# How a nanobody meets a HigA-family antidote protein

The target is an addiction module antidote protein of the HigA family, from Pseudomonadota; the sequence shown may be one domain of it.

Target sequence: MRKTSRSRTTTKSAGVRTPTHRISTHPGEILKEEFLDPHGLSINRAASLMRVTADRVSKITRRERSITADTAMRLSRLLGTTAEFWLNLQMAYDLSKARQEIYKKVEREVIPLAEDVA

Starting binder, a nanobody, with residues numbered sequentially along the chain: QVQLQESGGGLVQPGGSLRLSCAASGRTFSNHMMSWFRQAPGKEREFVATAGGNPGITFYADSVQGRFTVSRDNAKNTVYLQMNSLKPEDTAVYYCAIPVADSSGSLTTYWGQGTQVTVSS

A model of the two together, with the target as the first chain:
């Protein structure tokens, strides 16, 4: 049975709208729900194979710790992904949180050099 | 473009053995996880076994540990499941699956069509 899943990116094709202030999925949730659990790989076993502490992997899966370049490289080696896959997910999460938490402050405090671009 | 083709299913007596194959085409998967799942009628699909990329790290569901062996041949772009000591509760359609993540943040899991395994006396 063939299945295609593309859950993260939708190309905008109609109209201009203000971006929603949704928080993107933390990459640790993707790690746990799409790689570890479905494929029988425990947090402890993954951490051991990655040569990192189980606490590090556990915190990532609970959205309490970011995926760094070091972690992304270890995950890519272990799981057959690119490191960029993890880092891009982390970037999207970080920006979505920042947009929700500091967007109005930044807009108020930082005046763009080119004010009227239509 | 990517296709996964399972084969090797059939009818077997309890205690017997079968070897399943899943050949992938359309691209190479030498560093990707290749997994086996199964689904019995009226039940949800469940994990069976995974062959990791190089160096051939493997994982198994508790219900098959010690009876099933997953392996892969990267030159043939194929994953195998050797099933020994088969039991009636192993009766299911067996599927192979390969999750593929790209740098854009997209995750696509490719699935085969399934092969029927029936364990019955």
């Amino acid at each position: 049975m063939r299945k295609t899943s593309r859950s993260r990116t939708t190309t905008k094709s109609a109209g201009v709208r203000t971006p929603t202030h949704r928080i993107s999925t933390h990459p640790g949730e993707i790690l746990k729900e799409e790689f570890l659990d479905p494929h029988g790989l425990s947090i402890n076993r993954a951490a051991s194979l990655m040569r990192v502490t189980a606490d590090r992997v556990s915190k990532i899966t609970r959205r309490e710790r970011s995926i760094t370049a070091d972690t992304a490289m270890r995950l890519s080696r272990l799981l057959g992904t690119t490191a960029e896959f993890w880092l891009n997910l982390q970037m999207a999460y970080d920006l979505s949180k920042a947009r929700q938490e500091i967007y109005k402050k930044v807009e108020r405090e930082v005046i763009p050099l080119a004010e009227d671009v239509a | 473009q990517v296709q996964l083709q399972e084969s090797g299913g059939g009818l077997v007596q309890p205690g017997g053995s079968l070897r399943l194959s899943c050949a992938a085409s359309g691209r190479t998967f030498s560093n990707h996880m290749m997994s086996w799942f199964r689904q019995a009628p009226g039940k949800e699909r469940e994990f069976v076994a995974t062959a990791g990329g190089n160096p051939g790290i493997t994982f198994y569901a508790d219900s098959v540990q010690g009876r099933f062996t997953v392996s892969r041949d990267n030159a043939k772009n194929t994953v195998y499941l050797q099933m020994n000591s088969l039991k009636p509760e192993d009766t299911a359609v067996y599927y192979c699956a390969i999750p593929v993540a790209d740098s854009s943040g997209s995750l696509t899991t490719y699935w085969g069509q399934g092969t029927q395994v029936t364990v019955s006396s």

Everything below, structures and outcomes alike, is computed: the complexes are predicted, the effects are judged from their binding interfaces, and nothing here has been measured.

## The far end of the third loop

Could I trouble you to assess whether leucine 107 to proline turns this binder into a better or a worse one? A better one, by prediction, and plainly so. Residue 107 sits late in the binder's CDR3. As leucine it lies against the target's Glu34 and Phe35; as proline it rests on the target's Phe85 instead. The whole binder shifts a little, and its Phe59, in CDR2, gains the target's Gly40 while letting go of Leu49. Proline is stiffer than leucine, which may help hold the loop in its new place, though that is an inference. Proline 107 is carried forward.

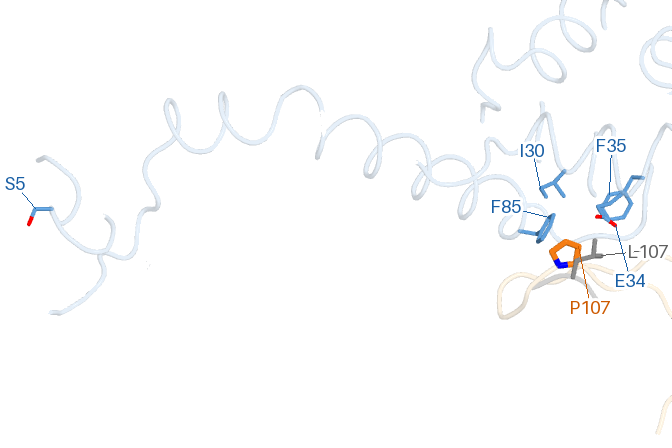
Close-up of leucine 107 to proline, with the target's Ser5, Ile30, Glu34, Phe35 and Phe85; the old side chain is gray, the new one orange and the target's residues blue. Dashes in these pictures mark polar contacts in a single prediction; a bond that most other predictions lack is treated as absent in the text.

## Around the target's His39

Take two mutations made together, threonine 50 to valine and glycine 105 to serine. Would one anticipate this mutant to bind the target less well than the best design so far? Yes, much weaker binding is predicted. In CDR2, the side chain of the binder's Thr50 hydrogen-bonds to the backbone of the target's His39. In CDR3, Gly105 only grazes the target's Phe85. Valine is close to threonine in size but has no hydroxyl, so it cannot make that bond, and this probably matters. Still, two residues changed at once, and the mutant's placement is too uncertain to read new contacts from. The proline 107 design remains the best so far.

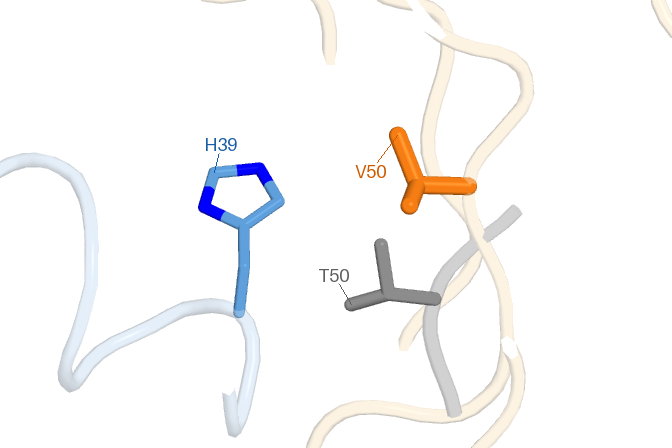
Close-up of threonine 50 to valine, with the target's His39.

Now the binder's CDR1: does serine 35 to asparagine leave binding intact? No, the prediction is that it impairs binding badly. Ser35 touches the target's His39 and hydrogen-bonds to it. Asparagine is also polar, so a loss of polarity cannot be the explanation. It is larger, and a likely reading is that this spot has little room to spare. The model does not settle on a reliable position for the mutant, so the fate of the hydrogen bond is unknown. Serine stays.

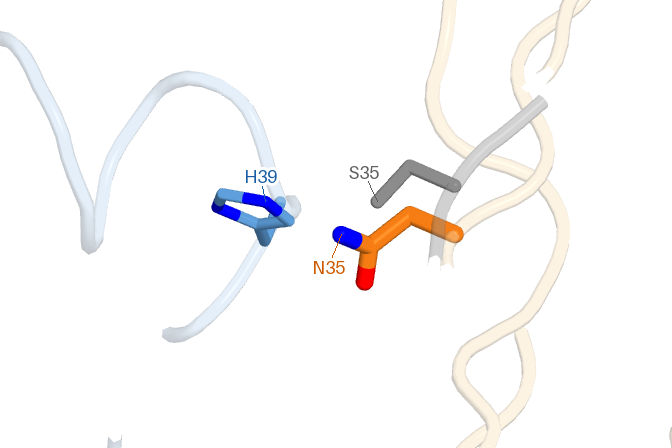
Close-up of serine 35 to asparagine, with the target's His39.

## Where the loops meet Gly80, Thr82 and Phe85

Consider aspartate 102 to tryptophan together with glycine 105 to methionine, both in CDR3. With this mutant, does the binder become less sticky toward the target? Yes, far less sticky, according to the prediction. Before the change, both residues are marginal: Asp102 lightly meets the target's Thr82 and Phe85, and Gly105 lightly meets Phe85. Both replacements are much bulkier, and crowding is a reasonable suspicion. The pair cannot be divided into separate effects, and no trustworthy pose shows where the new side chains go. Neither is kept.

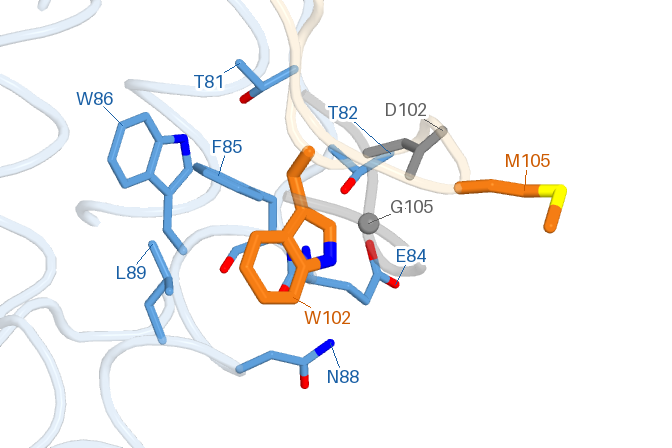
Close-up of aspartate 102 to tryptophan and glycine 105 to methionine, laid onto the earlier design's pose, with the target's Thr81, Thr82, Glu84, Phe85 and Trp86 among the residues drawn.

In short, what is the expected effect on binding of histidine 32 to tyrosine? It is expected to diminish binding, by a large margin. In CDR1, the side chain of the binder's His32 hydrogen-bonds to the backbone of the target's Gly80 and also lies against that residue. Tyrosine is aromatic and can hydrogen-bond too, so neither property is simply lost. It is bigger, and the extra size may be what the site resists. With the mutant's pose unsettled, this stays a guess. Histidine remains in the best design so far.

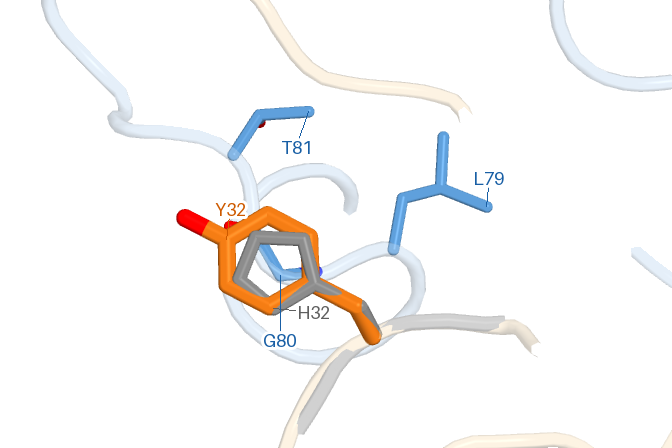
Close-up of histidine 32 to tyrosine, laid onto the earlier design's pose, with the target's Leu79, Gly80 and Thr81.

## From the second loop to the third

Could one judge whether isoleucine 57 to valine makes this a better or a worse binder? Neither; the prediction is that it stays comparable. Ile57, in the binder's CDR2, makes hydrophobic contact with the target's Leu49, and valine makes the same contact. Valine is slightly smaller but just as nonpolar, which probably explains why so little changes. With nothing gained, isoleucine is retained.

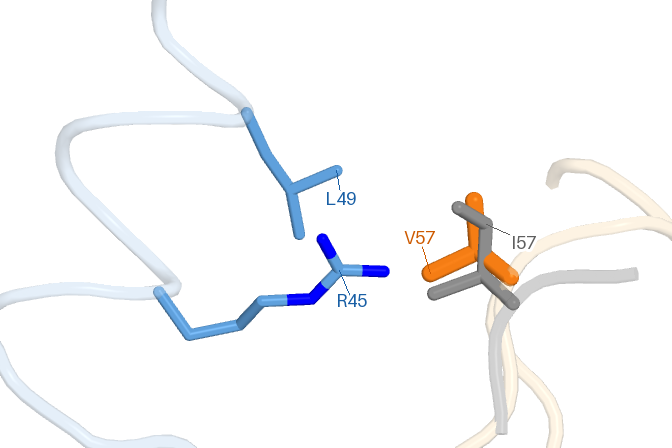
Close-up of isoleucine 57 to valine, with the target's Arg45 and Leu49.

And proline 99 to leucine, at the start of CDR3: would one anticipate weaker binding than from the best design so far? Yes, and the predicted loss is large. The binder's Pro99 touches the target's Phe35 and His39. Leucine is hydrophobic as well, so greasiness alone is not what this position needs. Proline restricts the backbone in a way leucine does not, and the loop may depend on that. The modelled complex is too uncertain to show what replaces the old contacts. Proline 99 stays.

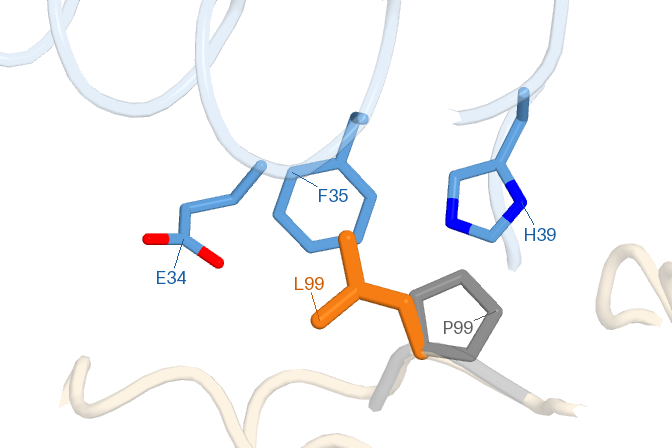
Close-up of proline 99 to leucine, laid onto the earlier design's pose, with the target's Glu34, Phe35 and His39.

Next, two CDR3 mutations at once: aspartate 102 to serine, and proline 107 back to leucine. Do they leave binding intact? No, they are predicted to impair it severely. Leu107 leaves the target's Phe85 and returns to Glu34 and Phe35, while Ser102 keeps only a light touch on Phe85, without Thr82. Phe59 of the binder regains the target's Leu49. Elsewhere, Asn31 loses a backbone-to-backbone hydrogen bond with the target's Gly80, His32 loses its contact with Gly80, and Met33 loses Phe35.

The first mutant already showed proline favored over leucine at 107. The fall here is larger than that gain, which hints that serine 102 hurts too, but no mutant tests it alone. Both mutations are dropped.

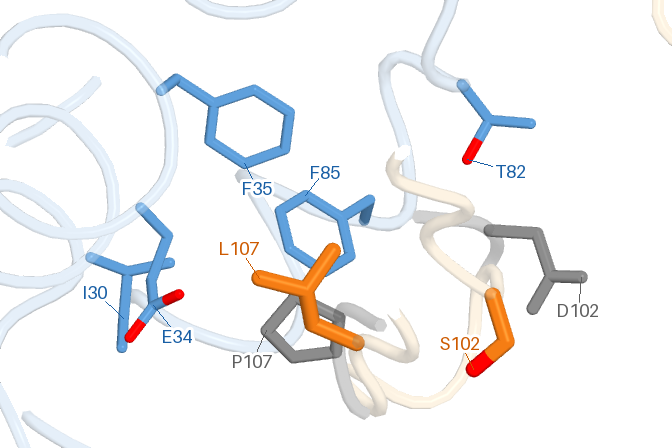
Close-up of proline 107 to leucine and aspartate 102 to serine, with the target's Ile30, Glu34, Phe35, Thr82 and Phe85.

## Small side chains in the first and third loops

Take serine 35 to tryptophan with alanine 101 to histidine. Does the binder become less sticky toward the target? Yes, much less sticky, as predicted. Ser35 bonds to the target's His39, as before, and Ala101, in CDR3, lies against the target's Thr81 and Phe85. Both small residues become large ones, so a shortage of space is again plausible. Which of the two does more harm cannot be said, and the model offers no dependable view of the new contacts. The best design so far is unchanged.

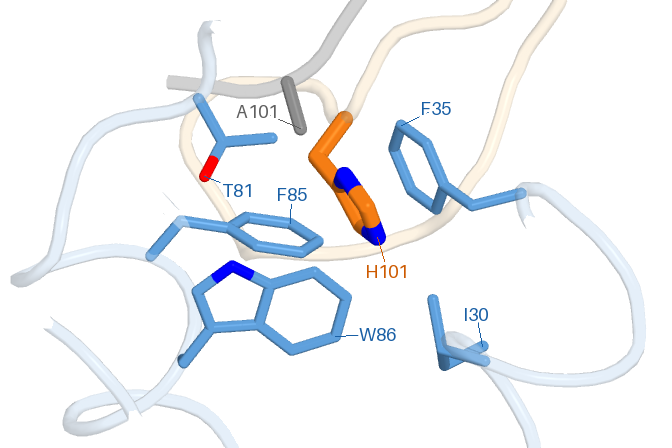
Close-up of alanine 101 to histidine, laid onto the earlier design's pose, with the target's Ile30, Phe35, Thr81, Phe85 and Trp86.

What, then, is the expected effect of serine 35 to lysine, made alone? It is expected to diminish binding, and strongly. The same contact with the target's His39 is at stake. Lysine is long and positively charged, but asparagine carries no charge and also failed to hold binding in the prediction. What all the replacements tried here share is greater size, so size remains the simplest inference. The mutant's pose is not reliable enough to say more. Serine 35 is kept.

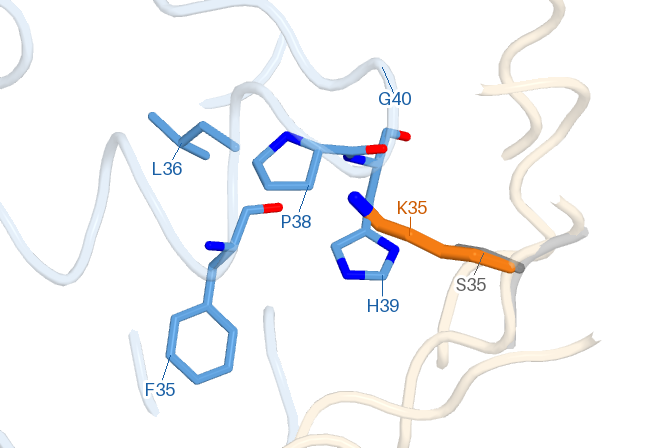
Close-up of serine 35 to lysine, laid onto the earlier design's pose, with the target's Phe35, Leu36, Pro38, His39 and Gly40.

Back in CDR3, is the binder made better or worse by serine 104 to glycine? Better, by prediction, and the gain is plain. Yet residue 104 has no steady contact with the target, either as serine or as glycine. The recorded change is next door, where the binder's Ser103 now also touches the target's Thr82. Glycine, having no side chain, gives a loop more freedom, and that may let its neighbor settle closer. This is a tentative reading, since one added contact is thin evidence. Glycine 104 joins proline 107 in the best design so far.

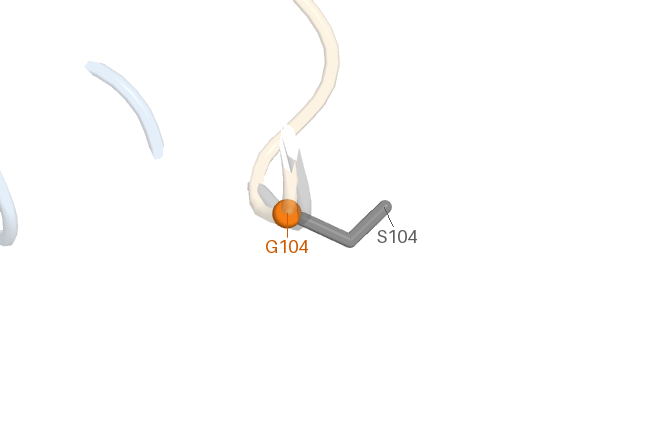
Close-up of serine 104 to glycine, with no target residue near enough to be drawn.

## The hydrophobic contacts of Met33 and Phe59

Would one anticipate methionine 33 to lysine to bind less well than the best design so far? Yes, much weaker binding is predicted. Met33, in CDR1, rests against the target's Phe35, His39 and Leu79. Lysine has comparable length but ends in a positive charge, which is costly to bury among hydrophobic neighbors, and this is a likely cause. No confident arrangement of the mutant emerges, so the loss cannot be traced contact by contact. Methionine stays.

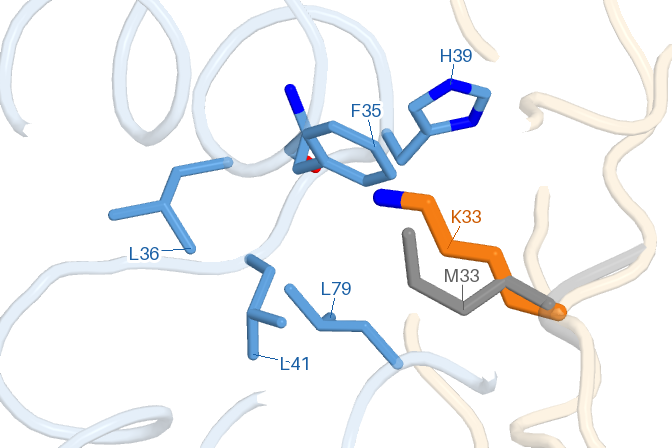
Close-up of methionine 33 to lysine, laid onto the earlier design's pose, with the target's Phe35, Leu36, His39, Leu41 and Leu79.

Does phenylalanine 59 to tyrosine leave binding intact? No, a large loss is predicted, although the two side chains differ by only one hydroxyl. In CDR2, Phe59 touches the target's Gly40, Leu41, Arg45 and Leu49; Tyr59 keeps only Leu41. Away from the mutation, the binder's Met33 loses the target's Phe35, and Ser103 gains a hydrogen bond to Thr82 but loses its packing against Thr82 and Glu84. The added polar group may suit this largely hydrophobic patch poorly. Phenylalanine is retained.

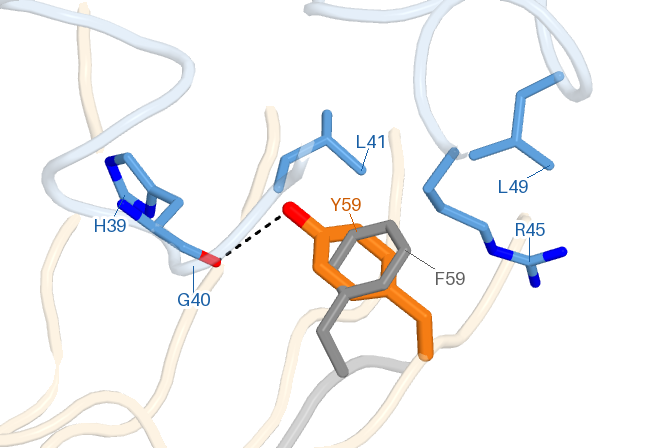
Close-up of phenylalanine 59 to tyrosine, with the target's His39, Gly40, Leu41, Arg45 and Leu49.

## Thr50 and its neighbors at the interface

With threonine 50 to valine made on its own, does the binder become less sticky? Yes, far less sticky, in the prediction. This separates what the earlier pair left tangled: valine 50 is enough for a large fall without any change at 105. The threonine side chain's hydrogen bond to the backbone of the target's His39 is beyond valine's chemistry, and its loss is the natural suspect. The modelled pose is again unsettled. Threonine stays, and the effect of serine at 105 remains unknown.

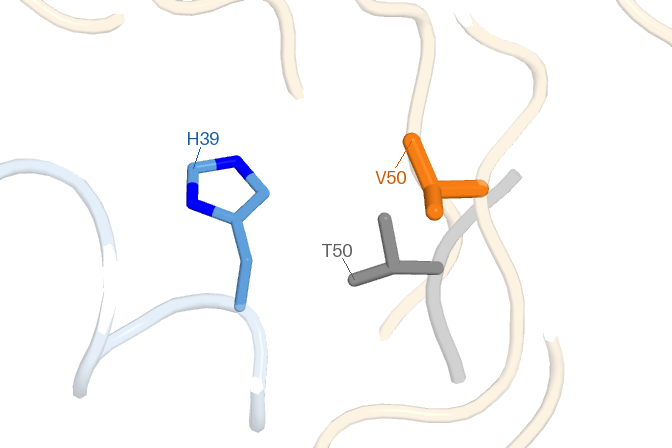
Close-up of threonine 50 to valine as a single mutation, with the target's His39.

What is the expected effect of serine 103 to tyrosine, in CDR3? It is expected to have essentially no effect. The binder's backbone at 103 hydrogen-bonds to the target's Thr82 in both versions. Its bond to Asn88 disappears, but the tyrosine now touches Asn88 and still meets Thr82 and Glu84. A backbone bond does not depend directly on the side chain, which may be why such a big change is tolerated. Serine is kept, since tyrosine offers no predicted advantage.

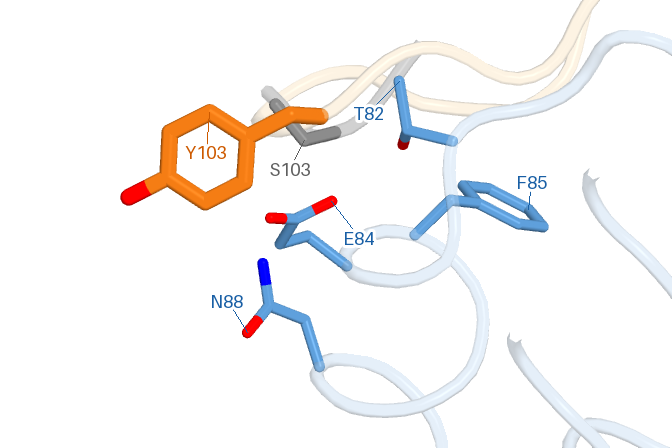
Close-up of serine 103 to tyrosine, with the target's Thr82, Glu84, Phe85 and Asn88.

Does phenylalanine 59 to lysine give a better or a worse binder? A much worse one, by prediction. Of the four target residues that Phe59 touches, Lys59 keeps only Gly40, losing Leu41, Arg45 and Leu49. A charged side chain is a poor stand-in for a hydrophobic one beside leucines, which fits the result with tyrosine as well. The best design so far keeps its phenylalanine.

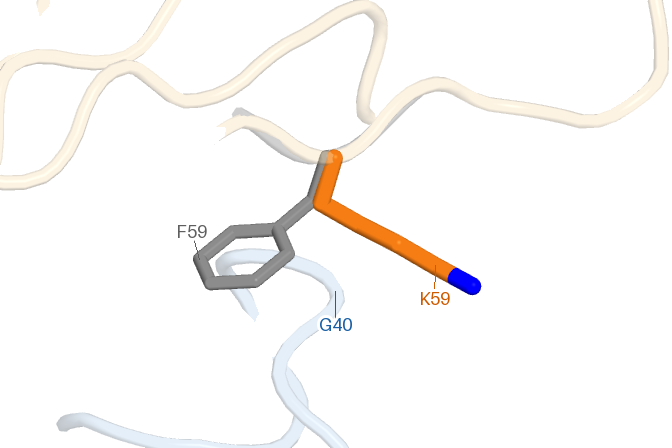
Close-up of phenylalanine 59 to lysine, with the old binder laid onto the new pose and the target's Gly40.

Consider methionine 33 to glycine together with aspartate 102 to isoleucine. Would one anticipate weaker binding than from the best design so far? Yes, and the predicted drop is large. Glycine has no side chain with which to reach the target's Phe35, His39 and Leu79, so Met33's hydrophobic contacts are probably missed. Asp102 had only faint contact with Thr82 and Phe85, but its change cannot be cleared of blame, because the two came together and the pose is unclear. Both are set aside.

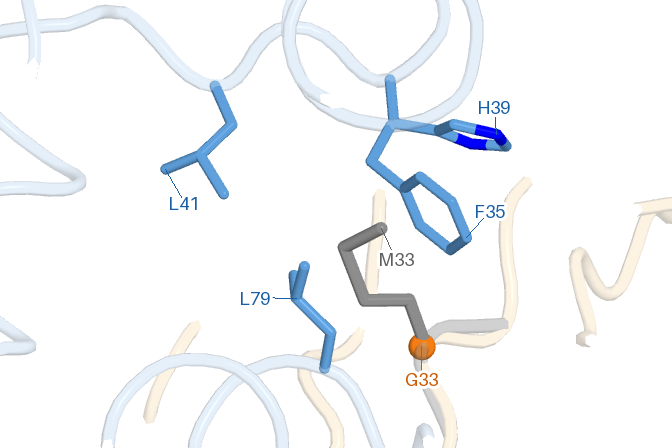
Close-up of methionine 33 to glycine, laid onto the earlier design's pose, with the target's Phe35, His39, Leu41 and Leu79.

Does threonine 50 to isoleucine leave binding intact? No, it is predicted to impair binding heavily, just as valine does. Isoleucine is also nonpolar and cannot replace the threonine side chain's hydrogen bond to the backbone of the target's His39. Two different hydrophobic replacements therefore point to the same inference: the hydroxyl matters here. How the mutant would sit is not resolved. Threonine 50 is retained.

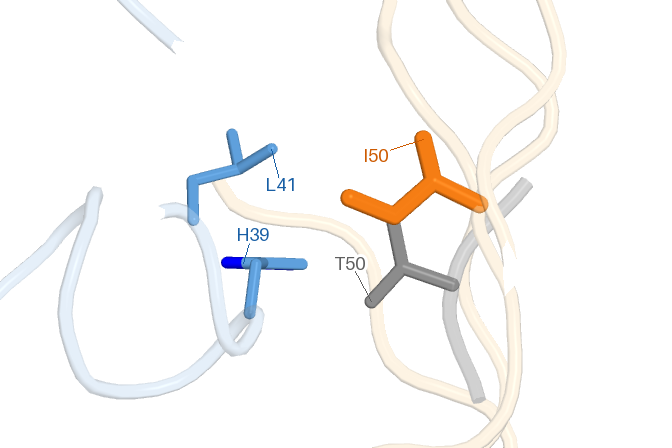
Close-up of threonine 50 to isoleucine, with the target's His39 and Leu41.

Finally, within CDR2, take glycine 52 to leucine together with phenylalanine 59 to leucine. Does the binder become less sticky toward the target? No, it is predicted to become much stickier. Leu52 brings a light touch on the target's Leu49 and Leu78, where Gly52 had no steady contact. Leu59 keeps Leu41 but gives up Gly40, Arg45 and Leu49. Met33 also loses the target's Phe35, and Ser103 loses its packing on Thr82.

More contacts are lost than gained, so the contacts do not explain the improvement. Leucine 52 does add hydrophobic surface near target leucines, but neither mutation was tried alone, and the credit belongs to the pair. Both are carried forward.

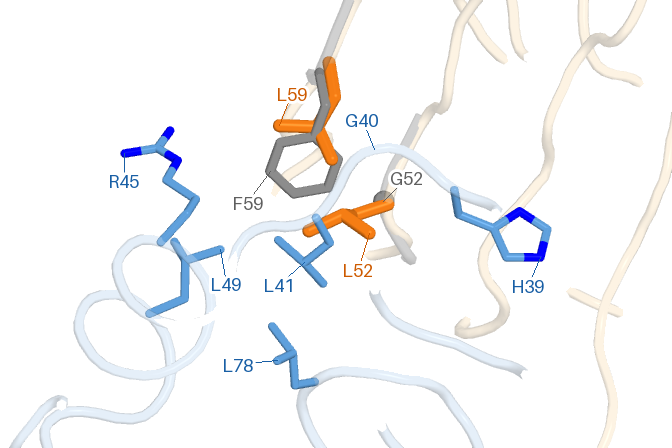
Close-up of phenylalanine 59 to leucine and glycine 52 to leucine, with the target's His39, Gly40, Leu41, Arg45, Leu49 and Leu78.

## The best design, and what this target asks for

The overall best design combines leucine 52, leucine 59, glycine 104 and proline 107, and is predicted to bind far better than the start.

Final binder sequence: QVQLQESGGGLVQPGGSLRLSCAASGRTFSNHMMSWFRQAPGKEREFVATALGNPGITLYADSVQGRFTVSRDNAKNTVYLQMNSLKPEDTAVYYCAIPVADSGGSPTTYWGQGTQVTVSS

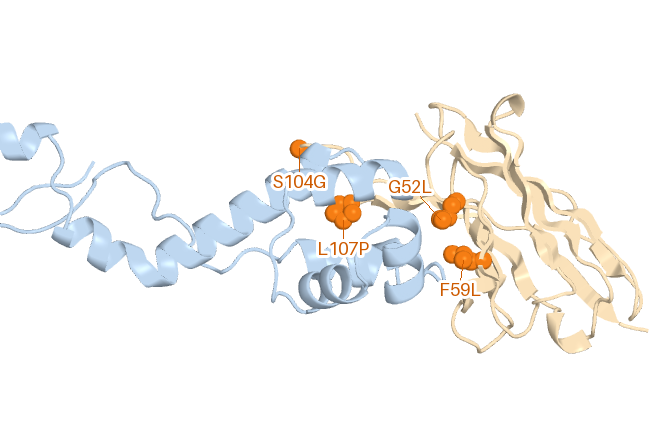
The whole final complex, with the target in pale blue, the binder in pale orange, and the side chains that differ from the start as orange spheres.

What do the predictions favor, then? The target's His39 is the hub, and it wants a careful fit. They favor threonine at 50, whose side chain bonds to the His39 backbone, over valine or isoleucine. They favor serine at 35 over larger residues, although the tryptophan there was tested only alongside another change. Histidine at 32, bonded to the backbone of Gly80, is preferred to tyrosine.

Around these polar anchors, the target's surface asks for hydrophobic side chains. Methionine 33 suits His39 and Leu79, and lysine is disfavored there; glycine also looks poor, though it was tried only in a pair. Position 57 accepts isoleucine or valine against Leu49. At 59, tyrosine and lysine are disfavored, while leucine does well in company with leucine 52.

In CDR3, shape seems to count. Proline is favored at 99, beside Phe35 and His39, and at 107, where it finally meets Ile30 and Phe85. Glycine is favored at 104, and 103 tolerates serine or tyrosine while its backbone bonds to Thr82. Changes at 101, 102 and 105 appeared only in losing pairs, so caution is wise there, but no firm rule follows. Above all, the predictions advise against putting bulk at 35, charge at 33 or 59, or a purely nonpolar side chain at 50.